Student: The target is a periplasmic protein from Neisseria weaveri, with this sequence: MKKTVFTLVAMLSAFSAPLYAESRAEILRIIERTPSEYCGIDKEEARIIRSGGNTYVLYGTSGTYDPHYKEYGGQPCSGGSGTYISHLAKLEYINGELRIVDSSLLENLNINTRFINTEGMKVNNGIWTFTNNEFANNDPNCCASKVYMNQIRLSDMKVLSRKFIGRRRY

The starting minibinder is: MKEYYVDKIKIIEIEDGDNVYLKLTAKDPDGRPVSMGYKFPKKNLERYLPHVVKDFKRNFRKYVPV

Co-folded model of the target and the binder:
Amino acid sequence: MKKTVFTLVAMLSAFSAPLYAESRAEILRIIERTPSEYCGIDKEEARIIRSGGNTYVLYGTSGTYDPHYKEYGGQPCSGGSGTYISHLAKLEYINGELRIVDSSLLENLNINTRFINTEGMKVNNGIWTFTNNEFANNDPNCCASKVYMNQIRLSDMKVLSRKFIGRRRY
Amino acid sequence: MKEYYVDKIKIIEIEDGDNVYLKLTAKDPDGRPVSMGYKFPKKNLERYLPHVVKDFKRNFRKYVPV
């Protein structure tokens, strides 16, 4: 075989297309453009999780739509209680387009989704390991201090472990 | 009652016995007020204040200038 033919084969192998499609920015744009009752997507803290052939997005929102605030001639999203909360969305390809199929995966976990910690979280073998904080008695509303370690199987959102691991000192 | 600013956030301190109530208020670029209240022991004010400000900014991120 000629060296030229061998060189072309090597170049074609080096340009293999990525097996995974959308960038972080494209995924967050899908979240942002999907109609919801929530406002103020926190893109900086958002996390993309790929597990078991699925794509999940952990993201926060601040504020909700409340049309009563339109009475000041204003933006209805300013009317939320100001509570930051986290969401976990599952995304799937539908007719070749990546779309949100469920953005409420945390809703039934009975955890304080205002204080989900993204630092140190891990996903291994379909198990999402992360900490969240819960309010102790007399904690101010800024500052939930009871730290729990959670292990959740992403395929069915089953709580495998939930363990109190200590108090955060603010 | 004390009144001061942190990063364009107006903070009103109201004493309530051994506790303090902080009312944080800011305006978005369109002039709309956003506010939130925090209550805790006044001996902890210096320790909690940075966390109160951070929490306020997080909960009103779209409407709080940085």
């Amino acid at each position: 075989m000629k060296k030229t033919v061998f060189t072309l084969v090597a170049m074609l192998s080096a340009f293999s297309a990525p097996l995974y499609a959308e960038s972080r920015a494209e995924i967050l744009r899908i979240i942002e453009r999907t109609p919801s009752e929530y406002c103020g997507i926190d893109k900086e803290e958002a996390r993309i999780i790929r597990s078991g052939g699925n794509t999940y997005v952990l993201y926060g929102t601040s504020g909700t739509y409340d049309p009563h605030y339109k009475e000041y001639g204003g933006q209805p999203c300013s009317g939320g209680s100001g509570t930051y909360i986290s969401h976990l969305a599952k995304l799937e390809y539908i007719n070749g387009e990546l779309r949100i199929v469920d953005s409420s995966l945390l809703e039934n976990l009975n955890i304080n989704t205002r204080f989900i910690n993204t630092e140190g979280m891990k996903v291994n073998n379909g198990i999402w390991t992360f900490t969240n904080n819960e309010f102790a008695n007399n904690d101010p509303n800024c500052c939930a201090s009871k730290v729990y370690m959670n292990q959740i199987r992403l395929s069915d959102m089953k709580v495998l472990s939930r363990k109190f691991i200590g108090r955060r000192r603010y | 009652m004390k009144e001061y600013y942190v990063d364009k956030i107006k903070i009103i301190e109201i004493e309530d016995g051994d506790n303090v109530y902080l009312k944080l208020t800011a305006k978005d670029p369109d002039g709309r007020p956003v506010s939130m209240g925090y209550k805790f022991p006044k001996k902890n004010l210096e320790r909690y204040l940075p966390h109160v400000v951070k929490d306020f900014k997080r909960n009103f991120r779209k409407y709080v200038p940085v």

All structures and effects here come from computation, not from experiment.

Can you tell me whether p.Arg58Lys in the binder damages the interface?

Tutor: No, binding is predicted to hold. The binder's Arg58, on its helix, lies against target Tyr84 and hydrogen-bonds to the backbone of target Arg114. Lysine keeps the Tyr84 contact but drops the bond, which suggests that this bond matters little. The starting design remains the baseline.

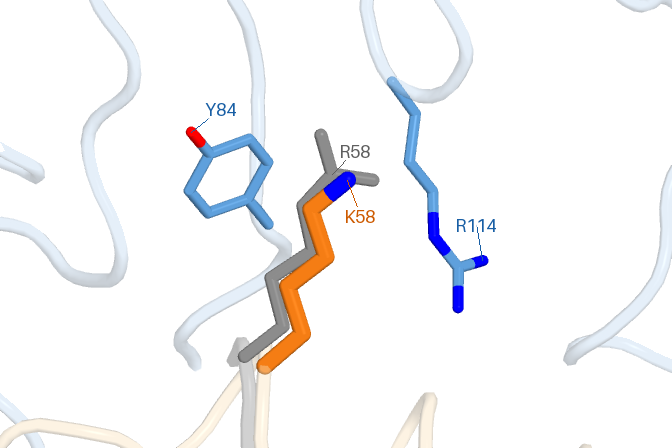
The p.Arg58Lys substitution by target Tyr84 and Arg114, with the old side chain gray, the new one orange and target residues blue. In every panel, a dashed line is a polar contact in that particular model; the discussion ignores those that don't recur across predictions.

Student: Is the p.Arg47Tyr + p.Asn59Trp + p.Phe60His variant a gain, a loss or neutral for binding?

Tutor: A large predicted loss. On the baseline's helix, Arg47 hydrogen-bonds to the backbone of target Tyr170, Asn59 bonds to the backbone of target Thr83 and Tyr84, and Phe60 grazes target Ser81. The variant cannot be placed reliably, so its contacts are unknown. A bulky tryptophan may not fit where asparagine meets the target backbone, but no single substitution can be blamed.

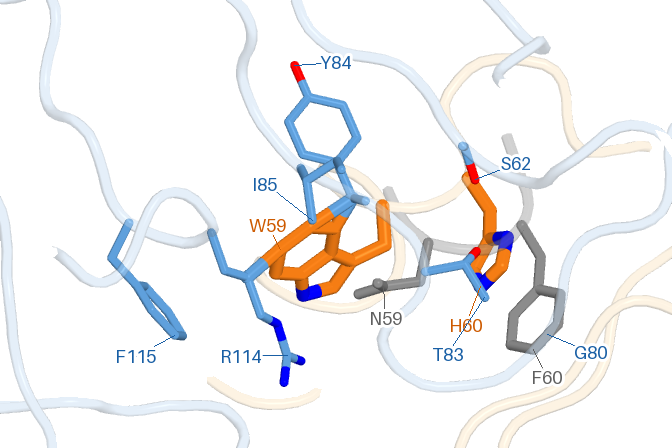
The p.Asn59Trp + p.Phe60His substitutions, with target residues including Gly80, Thr83 and Tyr84.

Student: Does p.Tyr38Leu hurt or help binding?

Tutor: It is predicted to hurt. Tyr38, on the binder's fourth strand, rests against target Asn141 and Cys142, whereas leucine makes no lasting contact. A new contact between binder Asn59 and target Ser81 does not compensate. The aromatic ring probably supplies reach that leucine lacks.

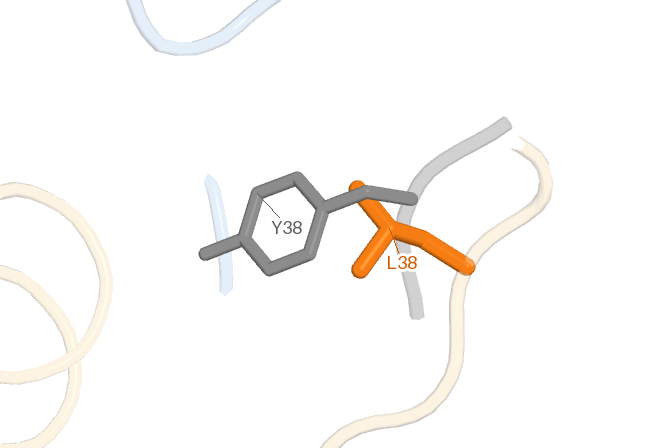
The p.Tyr38Leu site, with the old binder overlaid on the new pose and no target residue near enough to draw.

Student: What is the expected outcome of p.Arg47Tyr + p.Asp55Glu + p.Arg58Lys relative to the baseline?

Tutor: Binding is likely to be severely impaired. These helix positions normally tie binder Arg47 to target Tyr170, binder Asp55 to target Arg114 through a salt bridge, and binder Arg58 to target Tyr84. No trustworthy arrangement emerges for the variant. Since p.Arg58Lys alone is tolerated, suspicion falls on the other two substitutions or on the combination.

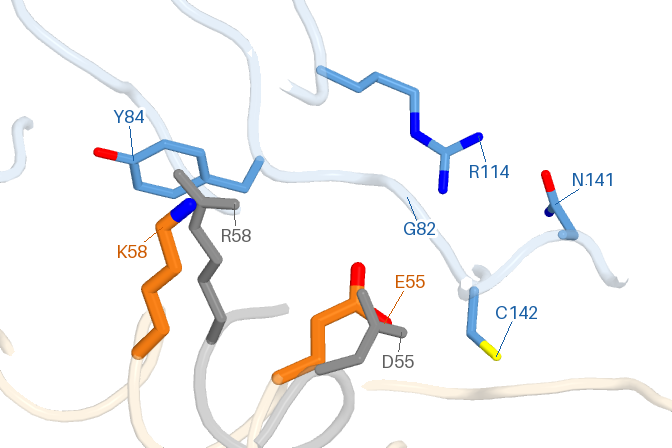
The p.Asp55Glu + p.Arg58Lys substitutions, with target residues including Tyr84, Arg114 and Cys142.

Student: How would you summarise the binding consequence of p.Arg32Lys?

Tutor: Predicted binding is essentially unaltered. Arg32, on the binder's fourth strand, only brushes target Gly73 and Gly74. Lysine keeps the positive charge and hydrogen-bonds to the backbone of that Gly73, but the bond brings no evident advantage, so arginine stays.

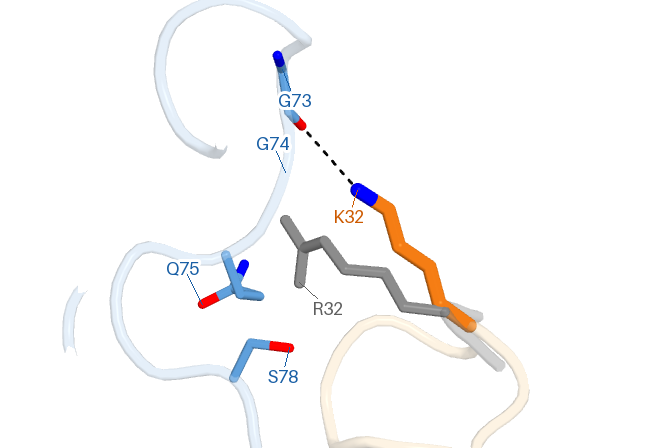
The p.Arg32Lys substitution by target Gly73, Gly74, Gln75 and Ser78.

Student: Is the effect of p.Asp30Tyr on affinity enhancing, neutral or detrimental?

Tutor: Enhancing, as modelled. Asp30 sits in a binder loop with no stable hold on the target, while tyrosine lies against target Gly74 and Gln75. Glycine leaves the backbone exposed, which plausibly suits a flat ring. Elsewhere, binder Arg32 gains a hydrogen bond to target Tyr69, and binder Arg61 gains one to the backbone of target Ile41. This variant becomes the baseline.

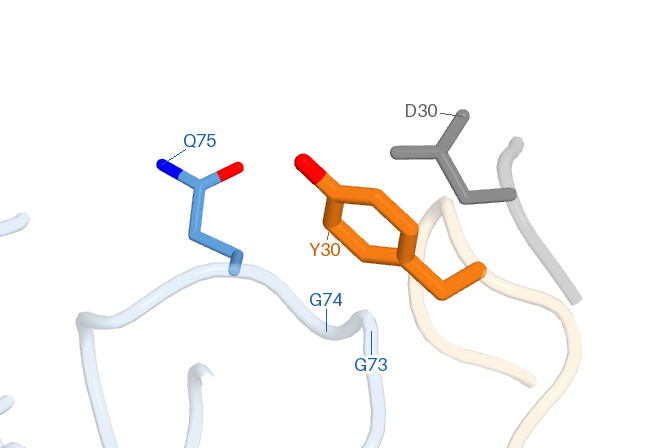
The p.Asp30Tyr substitution by target Gly73, Gly74 and Gln75.

Student: Does p.Asn19Phe damage the interface?

Tutor: Yes, binding likely suffers. Neither asparagine nor phenylalanine at this position on the binder's third strand makes a persistent target contact, and binder Met36 even gains one with target Gly80. The contacts do not explain the loss. Asparagine is kept.

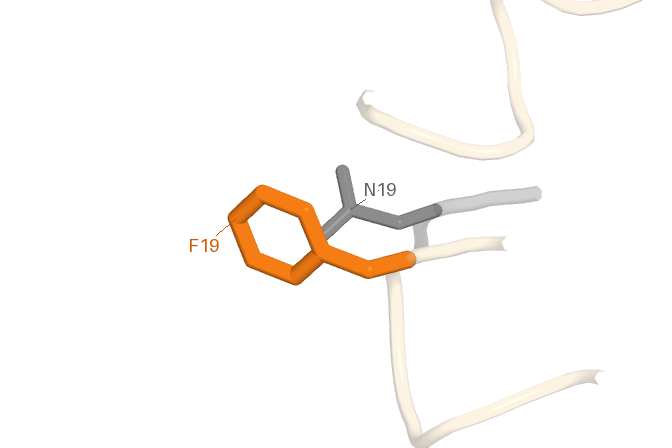
The p.Asn19Phe site, with no target residue close enough to show.

Student: Would you label p.Arg32Leu + p.Met36Ile + p.Arg58Glu a gain, a loss or neutral?

Tutor: A loss, and the prediction is for a large one. Binder Leu32 gives up arginine's hydrogen bond and packing with target Tyr69, while Ile36, on the same strand, touches target Ser81 as methionine does. Binder Glu58 still meets target Tyr84 and bonds through its own backbone to target Ser62, but the bond to target Arg114's backbone goes. Binder Arg61 also loses its bond to target Ile41. A negative charge at binder position 58 may be unwelcome, though this variant cannot separate the causes.

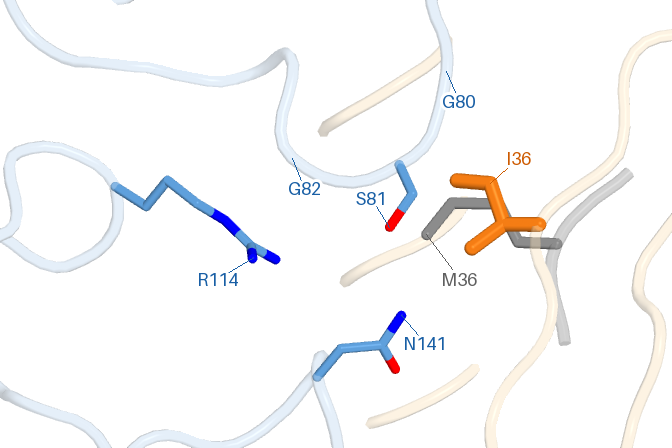
The p.Met36Ile substitution within this variant, with target residues including Gly80, Ser81 and Gly82.

Student: Does p.Met36Ile on its own help or hurt?

Tutor: Neither, by prediction. The branched isoleucine touches target Gly80 as well as Ser81. Binder Tyr30 picks up target Pro76, binder Arg58 hydrogen-bonds to target Tyr84, and binder Asn59 meets target Gly80, yet these bring no clear benefit and the baseline stands. The preceding loss therefore probably involves p.Arg32Leu, p.Arg58Glu or both.

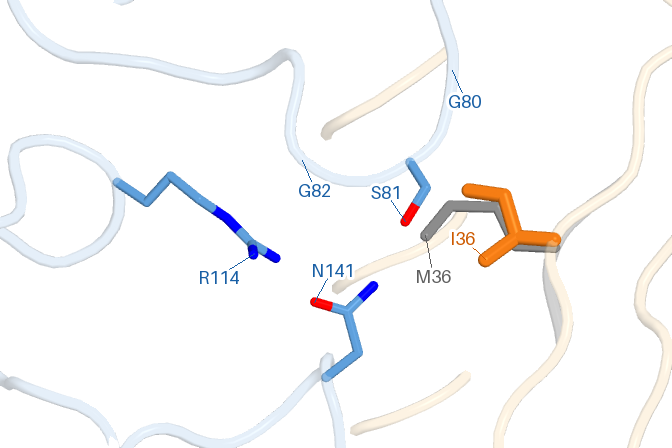
The p.Met36Ile substitution alone, by target Gly80, Ser81, Gly82, Arg114 and Asn141.

Student: What should I expect from p.Met36Ile + p.Lys62Phe + p.Tyr63Val against the baseline?

Tutor: Likely improved binding. In the baseline, the binder's loop residues Lys62 and Tyr63 have no settled target contact. Now Phe62 lies across target Cys39, Gly40, Ile41 and Ser62, and binder Val63 sits against target Cys77 and Ser78. Binder Ile36 again touches target Gly80 and Ser81.

Hydrogen bonds shift too. Binder Arg58 trades the backbone of target Arg114 for target Tyr84, and the backbone of binder Asn59 bonds to target Thr83, while binder Arg32 lets go of target Tyr69. Because p.Met36Ile alone is neutral, the gain plausibly comes from the loop pair covering target surface with nonpolar side chains, although neither is isolated. All three substitutions enter the baseline.

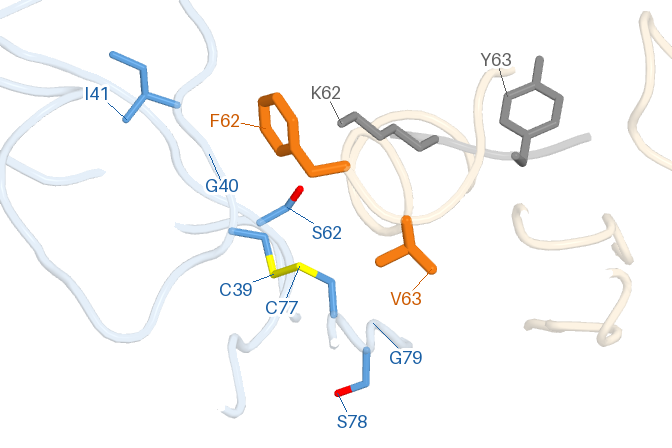
The p.Lys62Phe + p.Tyr63Val substitutions, with the old binder overlaid on the new pose, by target residues including Cys39, Ile41, Cys77 and Ser78.

Student: What is the binding consequence of p.Lys8Gly + p.Arg61Lys + p.Pro65Asp?

Tutor: Binding is computed to be about the same. Binder loop positions 8 and 65 have no regular target partner before or after. Binder Lys61 preserves arginine's salt bridge to target Asp42, though not its packing, and binder Arg58 loses its hydrogen bond to target Tyr84. Keeping the charge pair may be enough. None of these is carried forward.

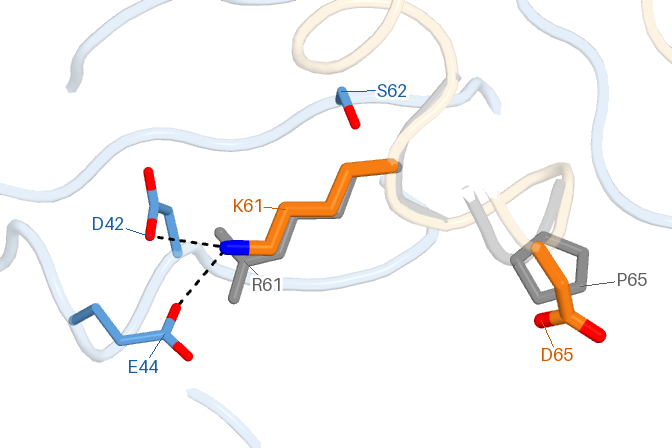
The p.Arg61Lys + p.Pro65Asp substitutions, with target Asp42, Glu44 and Ser62.

Student: How would you classify p.Ile36Gln + p.Tyr48Ile + p.Arg58Leu: enhancing, neutral or detrimental?

Tutor: Detrimental to predicted affinity. Tyr48, on the binder's helix, spans target Pro140, Cys143 and Tyr170, whereas isoleucine reaches only Tyr170. Binder Gln36 keeps target Ser81 but loses Gly80, and binder Leu58 stays against target Tyr84 without hydrogen-bonding to it. An added contact between binder Tyr30 and target Pro76 does not make up the difference. Losing the broad ring is a plausible cause, but the other substitutions may share the blame.

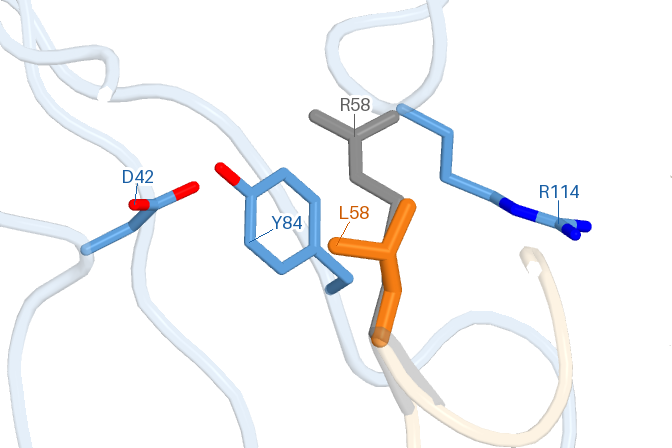
The p.Arg58Leu substitution, with target Asp42, Tyr84 and Arg114.

Student: Would p.Gly37Leu damage the interface?

Tutor: No, binding likely holds. Position 37 lies on the binder's fourth strand, and neither residue engages the target consistently. Side chains alternate sides along a strand, so with binder Ile36 and Tyr38 facing the target, this one probably points away. Glycine stays.

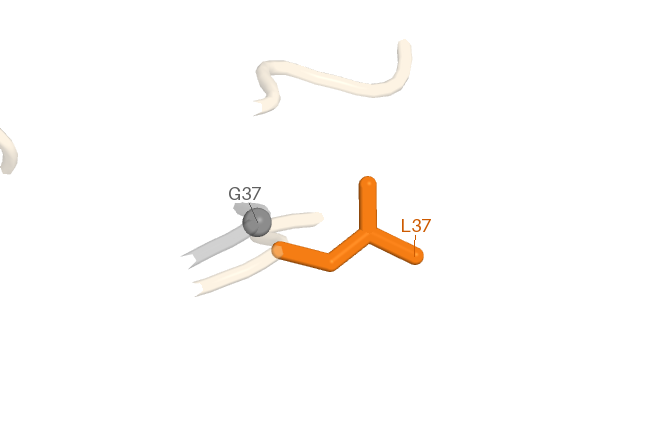
The p.Gly37Leu site, with no target residue within drawing distance.

Student: Is p.Asp55Glu a gain, a loss or neutral?

Tutor: A large loss in predicted binding. Glutamate on the binder's helix keeps both the salt bridge to target Arg114 and the contact with target Cys142, but its surroundings change. Binder Ile36 loses target Gly80, and the hydrogen bonds from binder Arg58 to target Tyr84 and from binder Asn59's backbone to target Thr83 disappear. Binder Arg58 instead bonds to the backbone of target Arg114, with the two positive charges close together.

The extra methylene apparently disturbs a close fit, so aspartate stays. This may also account for the earlier loss in the variant containing p.Asp55Glu.

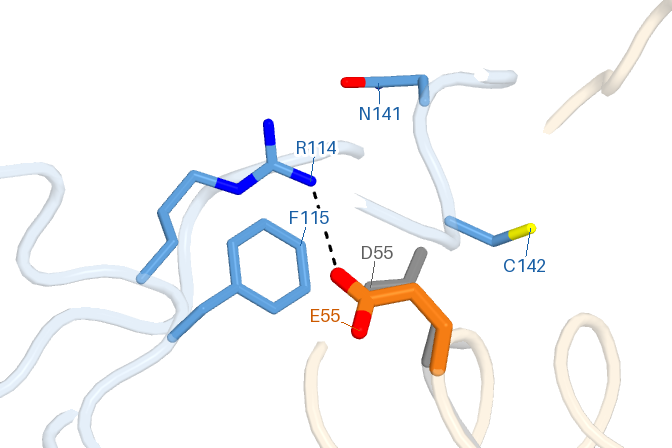
The p.Asp55Glu substitution by target Arg114, Phe115, Asn141 and Cys142.

Student: Does p.Arg61Lys by itself hurt or help?

Tutor: Neither is expected. As in the combined variant, lysine in this binder loop keeps the salt bridge to target Asp42 without arginine's packing, and binder Arg58 loses its hydrogen bond to target Tyr84. Either positive residue seems to serve, and the baseline is unchanged.

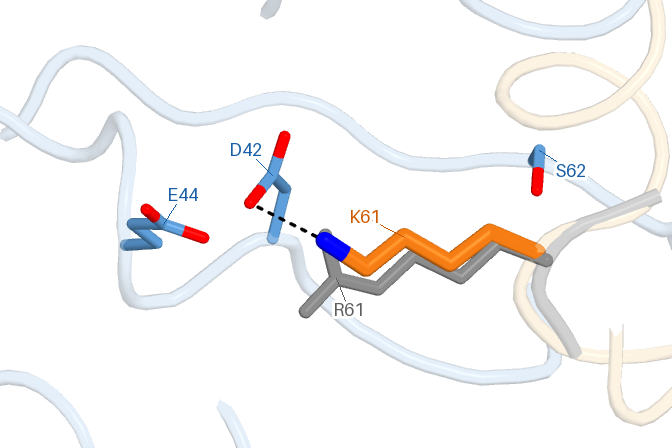
The p.Arg61Lys substitution, with target Asp42, Glu44 and Ser62.

Student: What is the expected outcome of p.Pro29Arg relative to the baseline?

Tutor: Likely comparable binding. Proline in this binder loop only skims target Gln75, and arginine does no more. The added charge appears to find no partner, and the substitution is not kept.

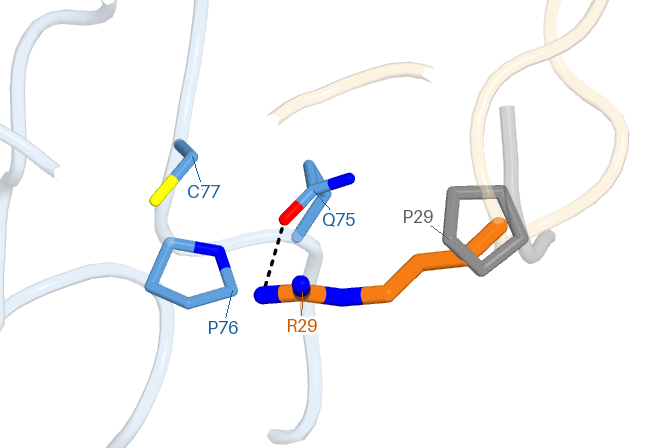
The p.Pro29Arg substitution, with target Gln75, Pro76 and Cys77.

Student: Which design comes out best overall?

Tutor: The one carrying p.Asp30Tyr + p.Met36Ile + p.Lys62Phe + p.Tyr63Val. It is predicted to bind far better than the starting design, and its interface is modelled with confidence.

Its sequence is: MKEYYVDKIKIIEIEDGDNVYLKLTAKDPYGRPVSIGYKFPKKNLERYLPHVVKDFKRNFRFVVPV

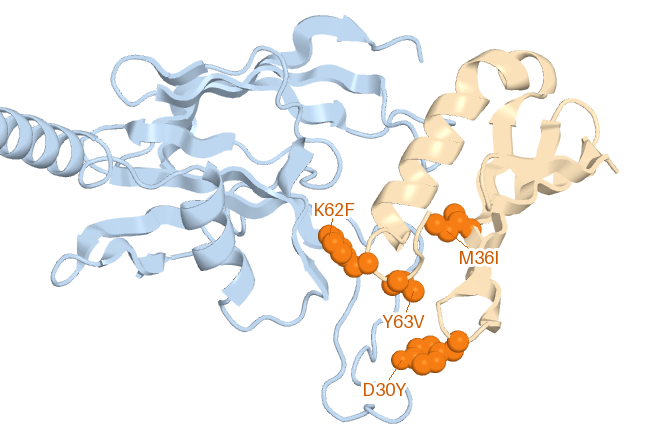
The whole final complex, with the target pale blue, the binder pale orange and the side chains that differ from the start as orange spheres.

Student: What does this target want from a binder?

Tutor: The predictions favor a closely fitted polar centre on the binder's helix: a short acidic Asp55 for target Arg114, and Asn59 bonding to the target backbone from Gly82 to Tyr84. Arginine or lysine serves at binder position 58, beside target Tyr84, and at binder position 61, opposite target Asp42.

Around that centre they favor aromatic and nonpolar side chains. Binder Tyr38, Phe40, Tyr48 and Val52 cover the target's Pro140 to Cys143 loop, while binder Arg47 and His51 meet target Tyr170, though of these only Tyr38 is tested alone. The predicted gains come with giving disengaged binder loop positions a surface to rest on: tyrosine at 30, and phenylalanine at 62 together with valine at 63. Methionine or isoleucine suits binder position 36.

The predictions argue against lengthening the binder's Asp55, swapping its Tyr38 ring for leucine, or placing phenylalanine at its position 19. They also suggest caution with binder Leu32, Gln36, Tyr47, Ile48, Glu58, Leu58, Trp59 and His60, which appear only in combinations with weaker predicted binding.